The binder covers a patch of thioredoxin, from a fungus of the Fomitopsidaceae, that includes the tryptophan beside the redox-active cysteine pair. The patch consists mostly of loops, bordered by a helix and a short piece of strand, and offers both nonpolar side chains and exposed backbone. The binder is a 74-residue minibinder. All structures and outcomes described here are computed, so they reflect a model's expectation of binding rather than any measurement.

Target sequence: MTPVFRQSRPQVRSFHSTLRRDEIIKQANAETFRKAISNKDRTVIVDFYADWCQPCKVLAPVLEKVVKNPEMKTSTGTPVDLVTVNADEEADLAAEFDVRALPTVMAFREGKPVGKFAGAFPEADVRAFVERV

Starting binder sequence: DRIERIVERSLEIFSYFGETGDEEKALEMMRELRKKNPLTIREKGYIGNKGYDYMKENGISLNFYIKVDQIVAQ

A model of the two together, with the target as the first chain:
Amino acid sequence: MTPVFRQSRPQVRSFHSTLRRDEIIKQANAETFRKAISNKDRTVIVDFYADWCQPCKVLAPVLEKVVKNPEMKTSTGTPVDLVTVNADEEADLAAEFDVRALPTVMAFREGKPVGKFAGAFPEADVRAFVERV
Amino acid sequence: DRIERIVERSLEIFSYFGETGDEEKALEMMRELRKKNPLTIREKGYIGNKGYDYMKENGISLNFYIKVDQIVAQ
């Protein structure tokens, strides 16, 4: 069966523009975190940090750069968002996810963790992490 | 105290790398230090902050610092 769409598909240019995710939610509280990670169509990268943590400050701009790349996709082809959580302000949330070092980065899909790393990483390794989750 | 001795040792490893360029040996020394010393979140952060300051003051590569931080965070 030849697909009906090959000759007359509507232009999807605005769809690509609105689907390019550079959604970054900084300093999320628990409610914002819960809403963000429940997304069925996107993978949410969560950065647990603290203000006194210098390695956290090394990682943060790398994570932003990776997430802002509109071509960034996971192993399942989902685009990514970034949420940052201050572990001192959200200690119960950090404890729930067994955060034992800062920074800790977790990837969530459909409300479930699908990947984790701790410590600062260079851009290439952060890209590799996102691509394999 | 205990954390200051761990910090002192970690900075000696940075100095060793700075003098010799032997990254593999320096990282192995760091892994051994980490293995011997259980650390809390704040202790890991304190060591990481001190390593950053040393790196900036002494021109140690950011790439080496990052690899050390990965070990400390384990």

The binder's third helix lies along the target's W52, Q54 and V58 and reaches D88 and the R100–L102 loop. Its fourth helix covers the target's P55, V58 and the stretch from A118 to F121. Each design makes one or two swaps in the template, the best binder so far, and is compared with it. Swaps always refer to binder residues.

## Position 44 to glutamate

K44E greatly reduces predicted binding. In the template, K44 on the third helix hydrogen-bonds to the backbone of target R100 and rests against A101. With glutamate, the model cannot place the binder reliably. Lysine can donate a hydrogen bond to a backbone carbonyl, whereas a carboxylate cannot and may be repelled by it. The starting sequence remains the template.

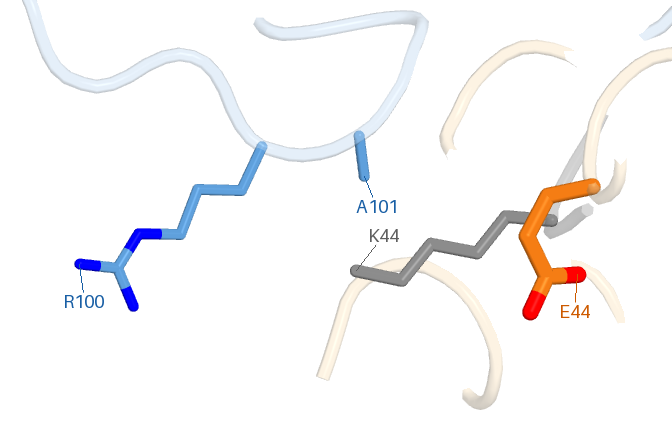
K44E beside target R100 and A101, with the old side chain in gray, the new one in orange and target residues in blue. Here and below, any dashes link polar atoms that lie close in one sampled model; the text counts only contacts that most of the models share.

## Position 18 to alanine

G18A comes out far ahead in the prediction and becomes the template. Position 18 lies in the first helix, and neither residue makes steady contact with the target, so the contacts do not explain the gain. Alanine favors a helix more than glycine does and may stabilize the fold that supports the binding face.

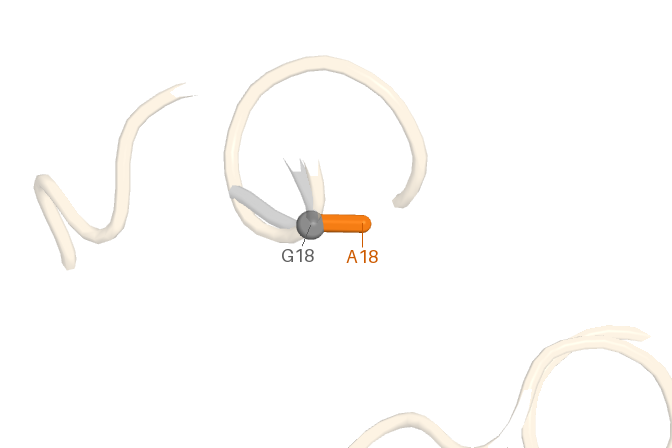
G18A, with no target residue close enough to be drawn.

## Positions 45 and 48

G45A/G48F scores far below the template. Both glycines lie in the third helix, G45 grazing target W52 and G48 grazing P55, and the variant has no dependable binding arrangement. Their lack of side chains probably lets the helix approach the target closely, although either swap could be responsible for the loss.

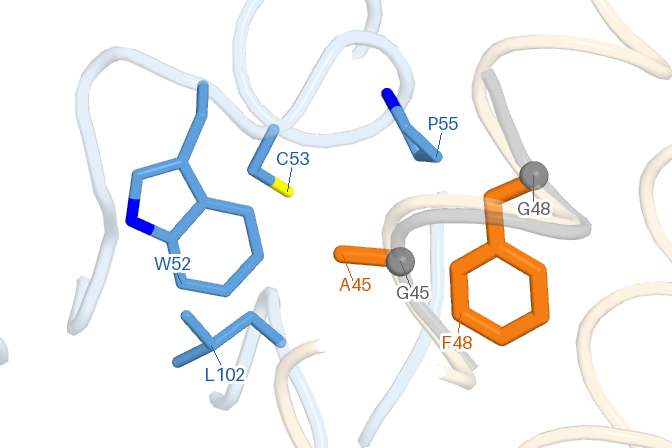
G45A/G48F near target W52, C53, P55 and L102.

## Position 41 to methionine

I41M is predicted to bind much worse. The template's I41, on the third helix, sits against target R100 and L102; methionine keeps both and also touches A101. The contacts alone therefore do not account for the drop. The compact, branched isoleucine may fit this loop better than a longer, more flexible chain.

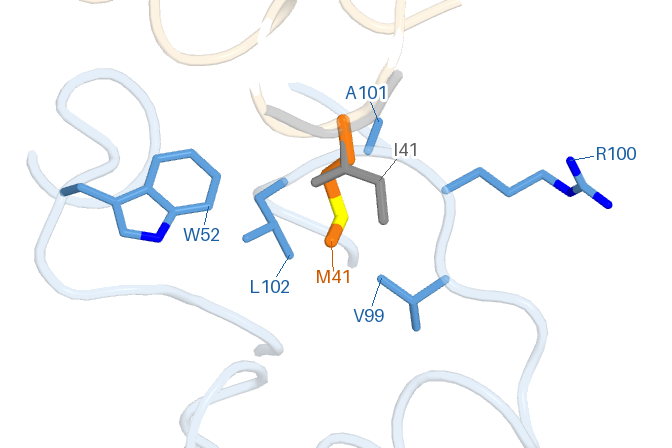
I41M among target W52, V99, R100, A101 and L102.

## Positions 49 and 70

With N49H/Q70M, predicted binding falls sharply. N49, on the third helix, hydrogen-bonds to the backbone of target W52 and Q54 and leans on Q54. Q70, on the fourth, bonds to the backbone of A120 and lies against F121. The variant cannot be docked with confidence. Histidine alters the bonding geometry and methionine removes the polar group, so either could dislodge an anchor.

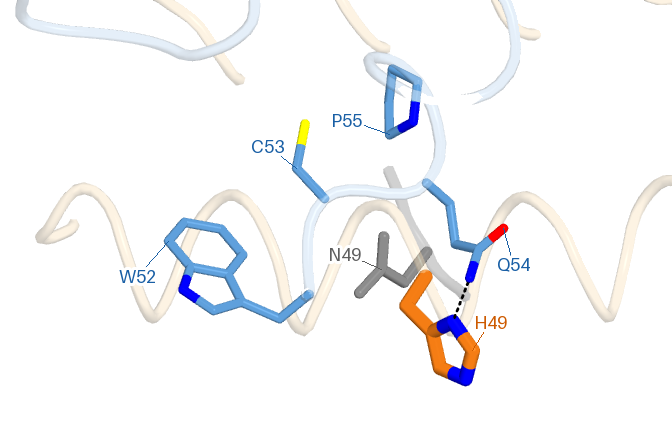
The N49H swap beside target W52, C53, Q54 and P55.

## Positions 52 and 69

Y52W/D69V comes out behind in the prediction. Tryptophan at binder position 52 keeps the tyrosine's contacts with target Q54 and V58. On the fourth helix, valine still touches P55 but loses the hydrogen bond that D69 makes to the backbone of A120, and binder I66 also loses contact with A120. A looser hold on that loop is a plausible cause, though the tryptophan may contribute.

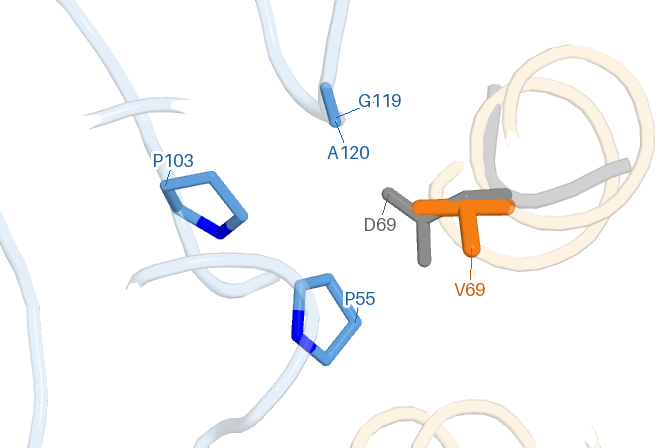
The D69V swap near target P55, P103, G119 and A120.

## Position 62 to arginine

L62R is predicted to bind far worse. Leucine, on the fourth helix, only brushes target V58 in this template, and arginine does the same, so the contacts say little. A charged group may be poorly accommodated beside this nonpolar residue, or leucine may help hold the binder's own helices together.

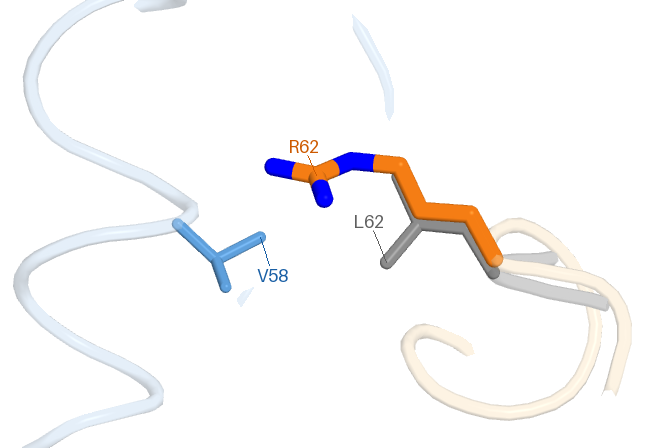
L62R next to target V58.

## Position 44 to isoleucine

K44I scores below the template. Isoleucine preserves the contact with target A101, and binder I41 gains one with W52, but the hydrogen bond to the R100 backbone disappears. The loss is milder than with glutamate, which suggests that a nonpolar chain retains part of lysine's role while a hydrogen-bond donor is needed for the rest.

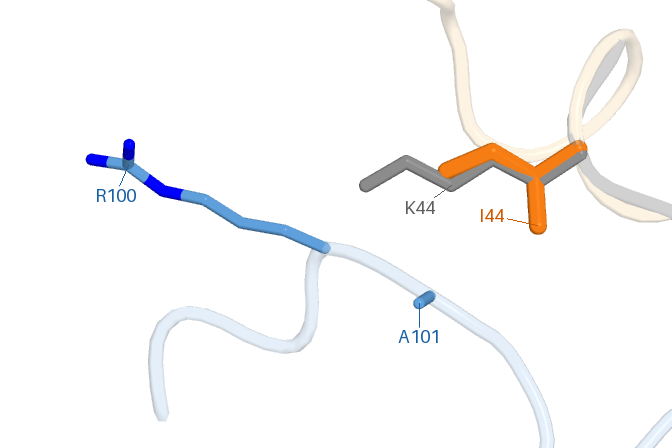
K44I beside target R100 and A101.

## Position 10 to threonine

S10T leaves predicted binding essentially unchanged, and the template keeps its serine. Neither residue at this position in the first helix makes lasting contact with the target, and the extra methyl group appears to be tolerated.

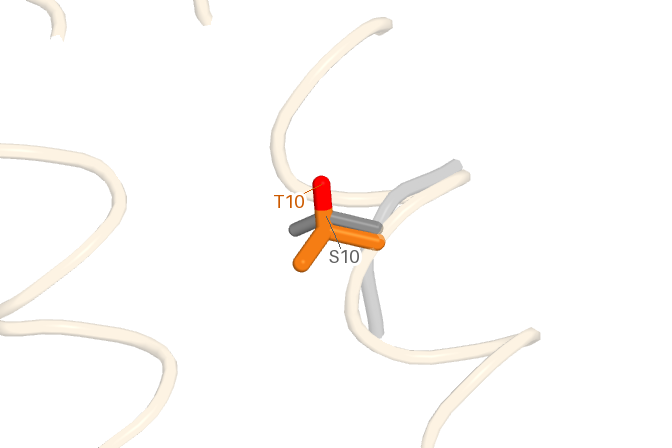
S10T, with no target residue near enough to appear.

## Position 49 to phenylalanine

For N49F, predicted binding is greatly reduced. The binder's N49 bonds to the backbone of target W52 and Q54, whereas the variant finds no reliable placement. Phenylalanine is bulkier and has no polar group to offer. This single swap suggests that the small amide is important in its own right, consistent with the earlier design containing N49H.

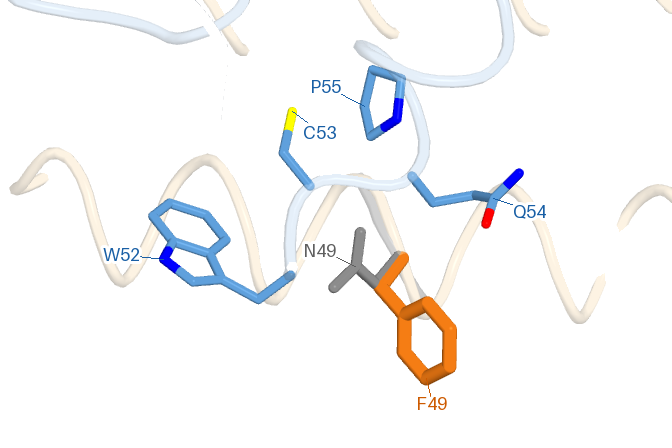
N49F, laid onto the earlier design's pose, beside target W52, C53, Q54 and P55.

## Positions 51 and 68

G51L/V68L falls far behind in the prediction. Neither G51 in the third helix nor V68 in the fourth steadily touches the target, yet the model loses confidence in the complex. With no direct contact to blame, one possibility is that the added bulk disturbs packing within the binder. The two swaps cannot be separated here.

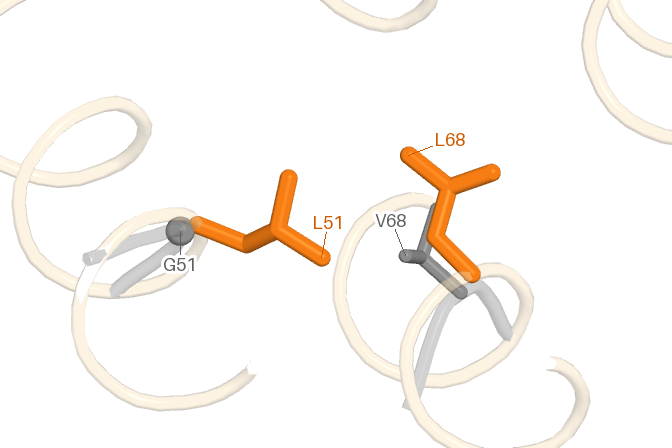
G51L/V68L, with no target residue within drawing range.

## Position 41 to phenylalanine

I41F scores far below the template. The ring touches target W52 and A101 in addition to isoleucine's partners, R100 and L102. Elsewhere, binder L62 settles against V58 and Y65 against P55. As with methionine, wider contact accompanies a poorer prediction, suggesting that shape matters more at this position than reach.

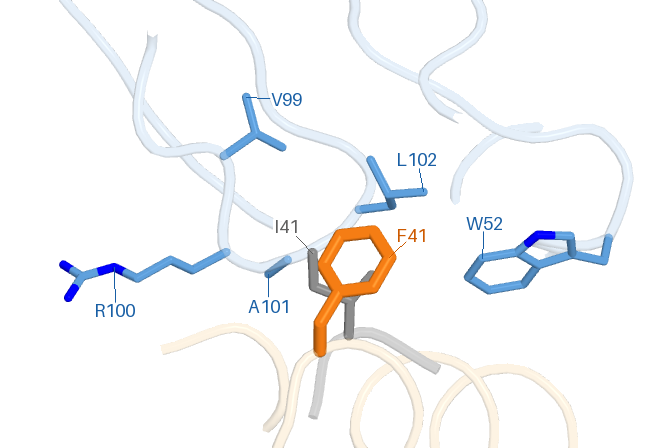
I41F among target W52, V99, R100, A101 and L102.

## Position 42 to methionine

R42M sharply reduces predicted binding. R42, on the third helix, lies against target W52 and forms a salt bridge with D88; with methionine, the binder's placement becomes uncertain. Methionine could supply a nonpolar chain for the tryptophan but no charge for the aspartate, so the missing charge is the likely cause.

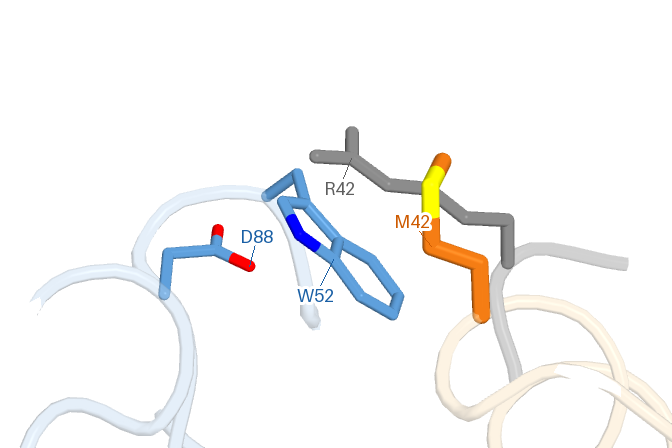
R42M near target W52 and D88.

## Positions 48 and 70

G48V/Q70D is predicted to bind much worse, and no trustworthy complex emerges. Valine adds a branched side chain where G48 skims target P55. Aspartate is shorter than glutamine and lacks its amide donor, so it may fail to keep the bond to the A120 backbone or the contact with F121. Either change could explain the result.

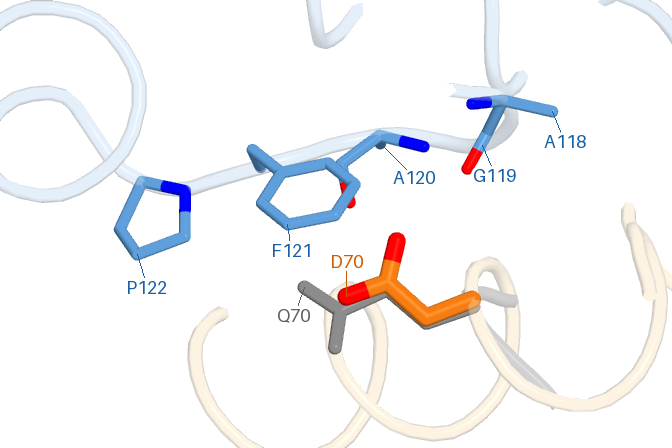
The Q70D swap, laid onto the earlier design's pose, beside target A118, G119, A120, F121 and P122.

## Position 69 to arginine

D69R comes out far behind in the prediction. The aspartate touches target P55 and bonds to the A120 backbone, while the arginine variant cannot be positioned with any certainty. A long, positively charged chain may be hard to accommodate in this recess of prolines and loop backbone.

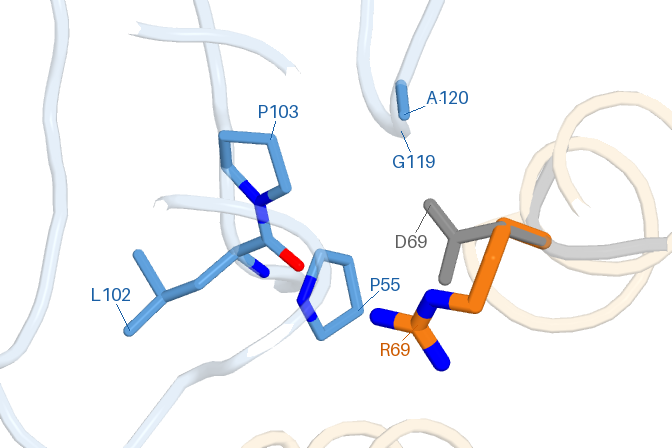
D69R, laid onto the earlier design's pose, near target P55, L102, P103, G119 and A120.

## Positions 68 and 69

V68I/D69Y improves predicted binding and becomes the template, alongside G18A. Tyrosine keeps the contact with target P55, adds L102 and G119, and hydrogen-bonds to the backbone of L102 instead of A120. Binder I41 gains contact with A101, while A73 loses A118. I68, like the valine before it, has no steady target contact.

Tyrosine seems suited to the recess because it combines a ring that covers nonpolar surface with a hydroxyl that can bond to backbone. Valine lacks such a polar group, and arginine brings a positive charge. The swaps are only tested together, however, so I68 may share in the gain.

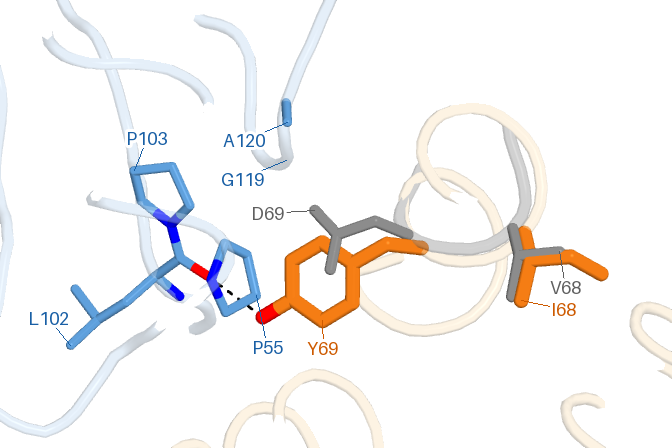
V68I/D69Y with target P55, L102, P103, G119 and A120.

## Positions 41 and 52

With I41W/Y52S, predicted binding is greatly reduced. In the template, I41 fits against target R100, A101 and L102, and binder Y52 covers Q54 and V58; the variant has no reliable bound arrangement. Tryptophan may crowd the loop, in keeping with the other replacements at position 41, while serine removes the ring that covers the target helix. Their separate effects are unknown.

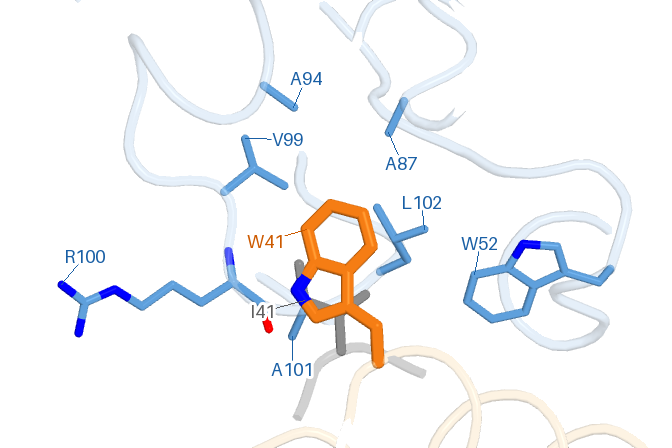
The I41W swap among target W52, A87, A94, V99, R100, A101 and L102.

## Positions 44 and 48

K44F/G48S scores far below the template, leaving the model unsure where the binder sits. Phenylalanine cannot make lysine's hydrogen bond to the backbone of target R100, and serine adds a side chain where glycine passes close to P55. Both explanations agree with earlier designs, but neither is isolated here.

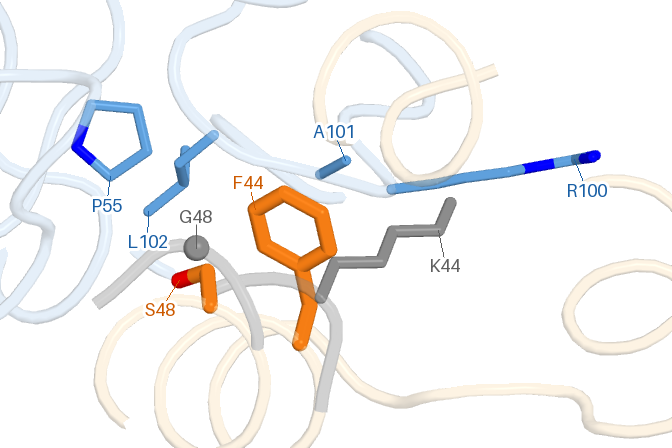
K44F/G48S near target P55, R100, A101 and L102.

## The resulting binder and its interface

The best design overall carries G18A/V68I/D69Y. It is predicted to bind far better than the starting binder, and its interface is modelled with confidence.

Final binder sequence: DRIERIVERSLEIFSYFAETGDEEKALEMMRELRKKNPLTIREKGYIGNKGYDYMKENGISLNFYIKIYQIVAQ

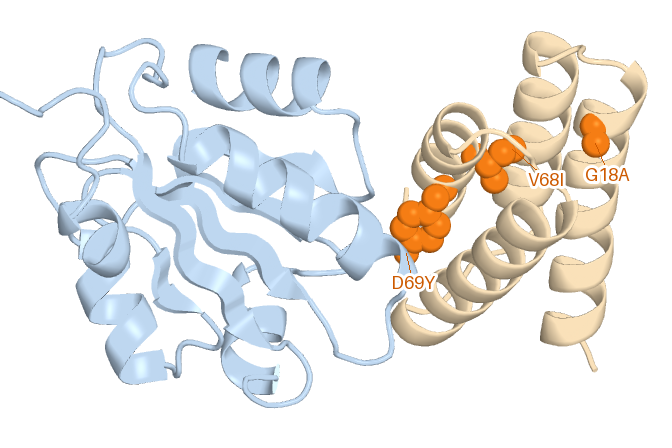
The final complex, with the target in pale blue, the binder in pale orange and the side chains that differ from the start as orange spheres.

The predictions favor a binder that pairs polar anchors with closely fitted nonpolar contacts. On the third helix, they favor arginine at 42 for target D88 and W52, lysine at 44 for the R100 backbone, and asparagine at 49 for the backbone of W52 and Q54. Isoleucine suits position 41 against the R100–L102 loop, where larger residues fare worse even when they touch more. Glycines at 45 and 48 and tyrosine at 52 appear worth keeping, although they are only changed in paired swaps.

On the fourth helix, the predictions favor leucine over arginine at 62, beside target V58, and tyrosine at 69, tested with I68, to cover P55 and G119 and bond to the L102 backbone. I66, which is never varied, supplies nonpolar contact with V58, A120 and F121. Q70 bonds to the A120 backbone, though its importance is likewise inferred from paired swaps. Away from the interface, alanine is preferred to glycine at 18. The changes to avoid are charge reversal at 44 or 69, loss of the polar anchors, and added bulk where the third helix runs close to the target.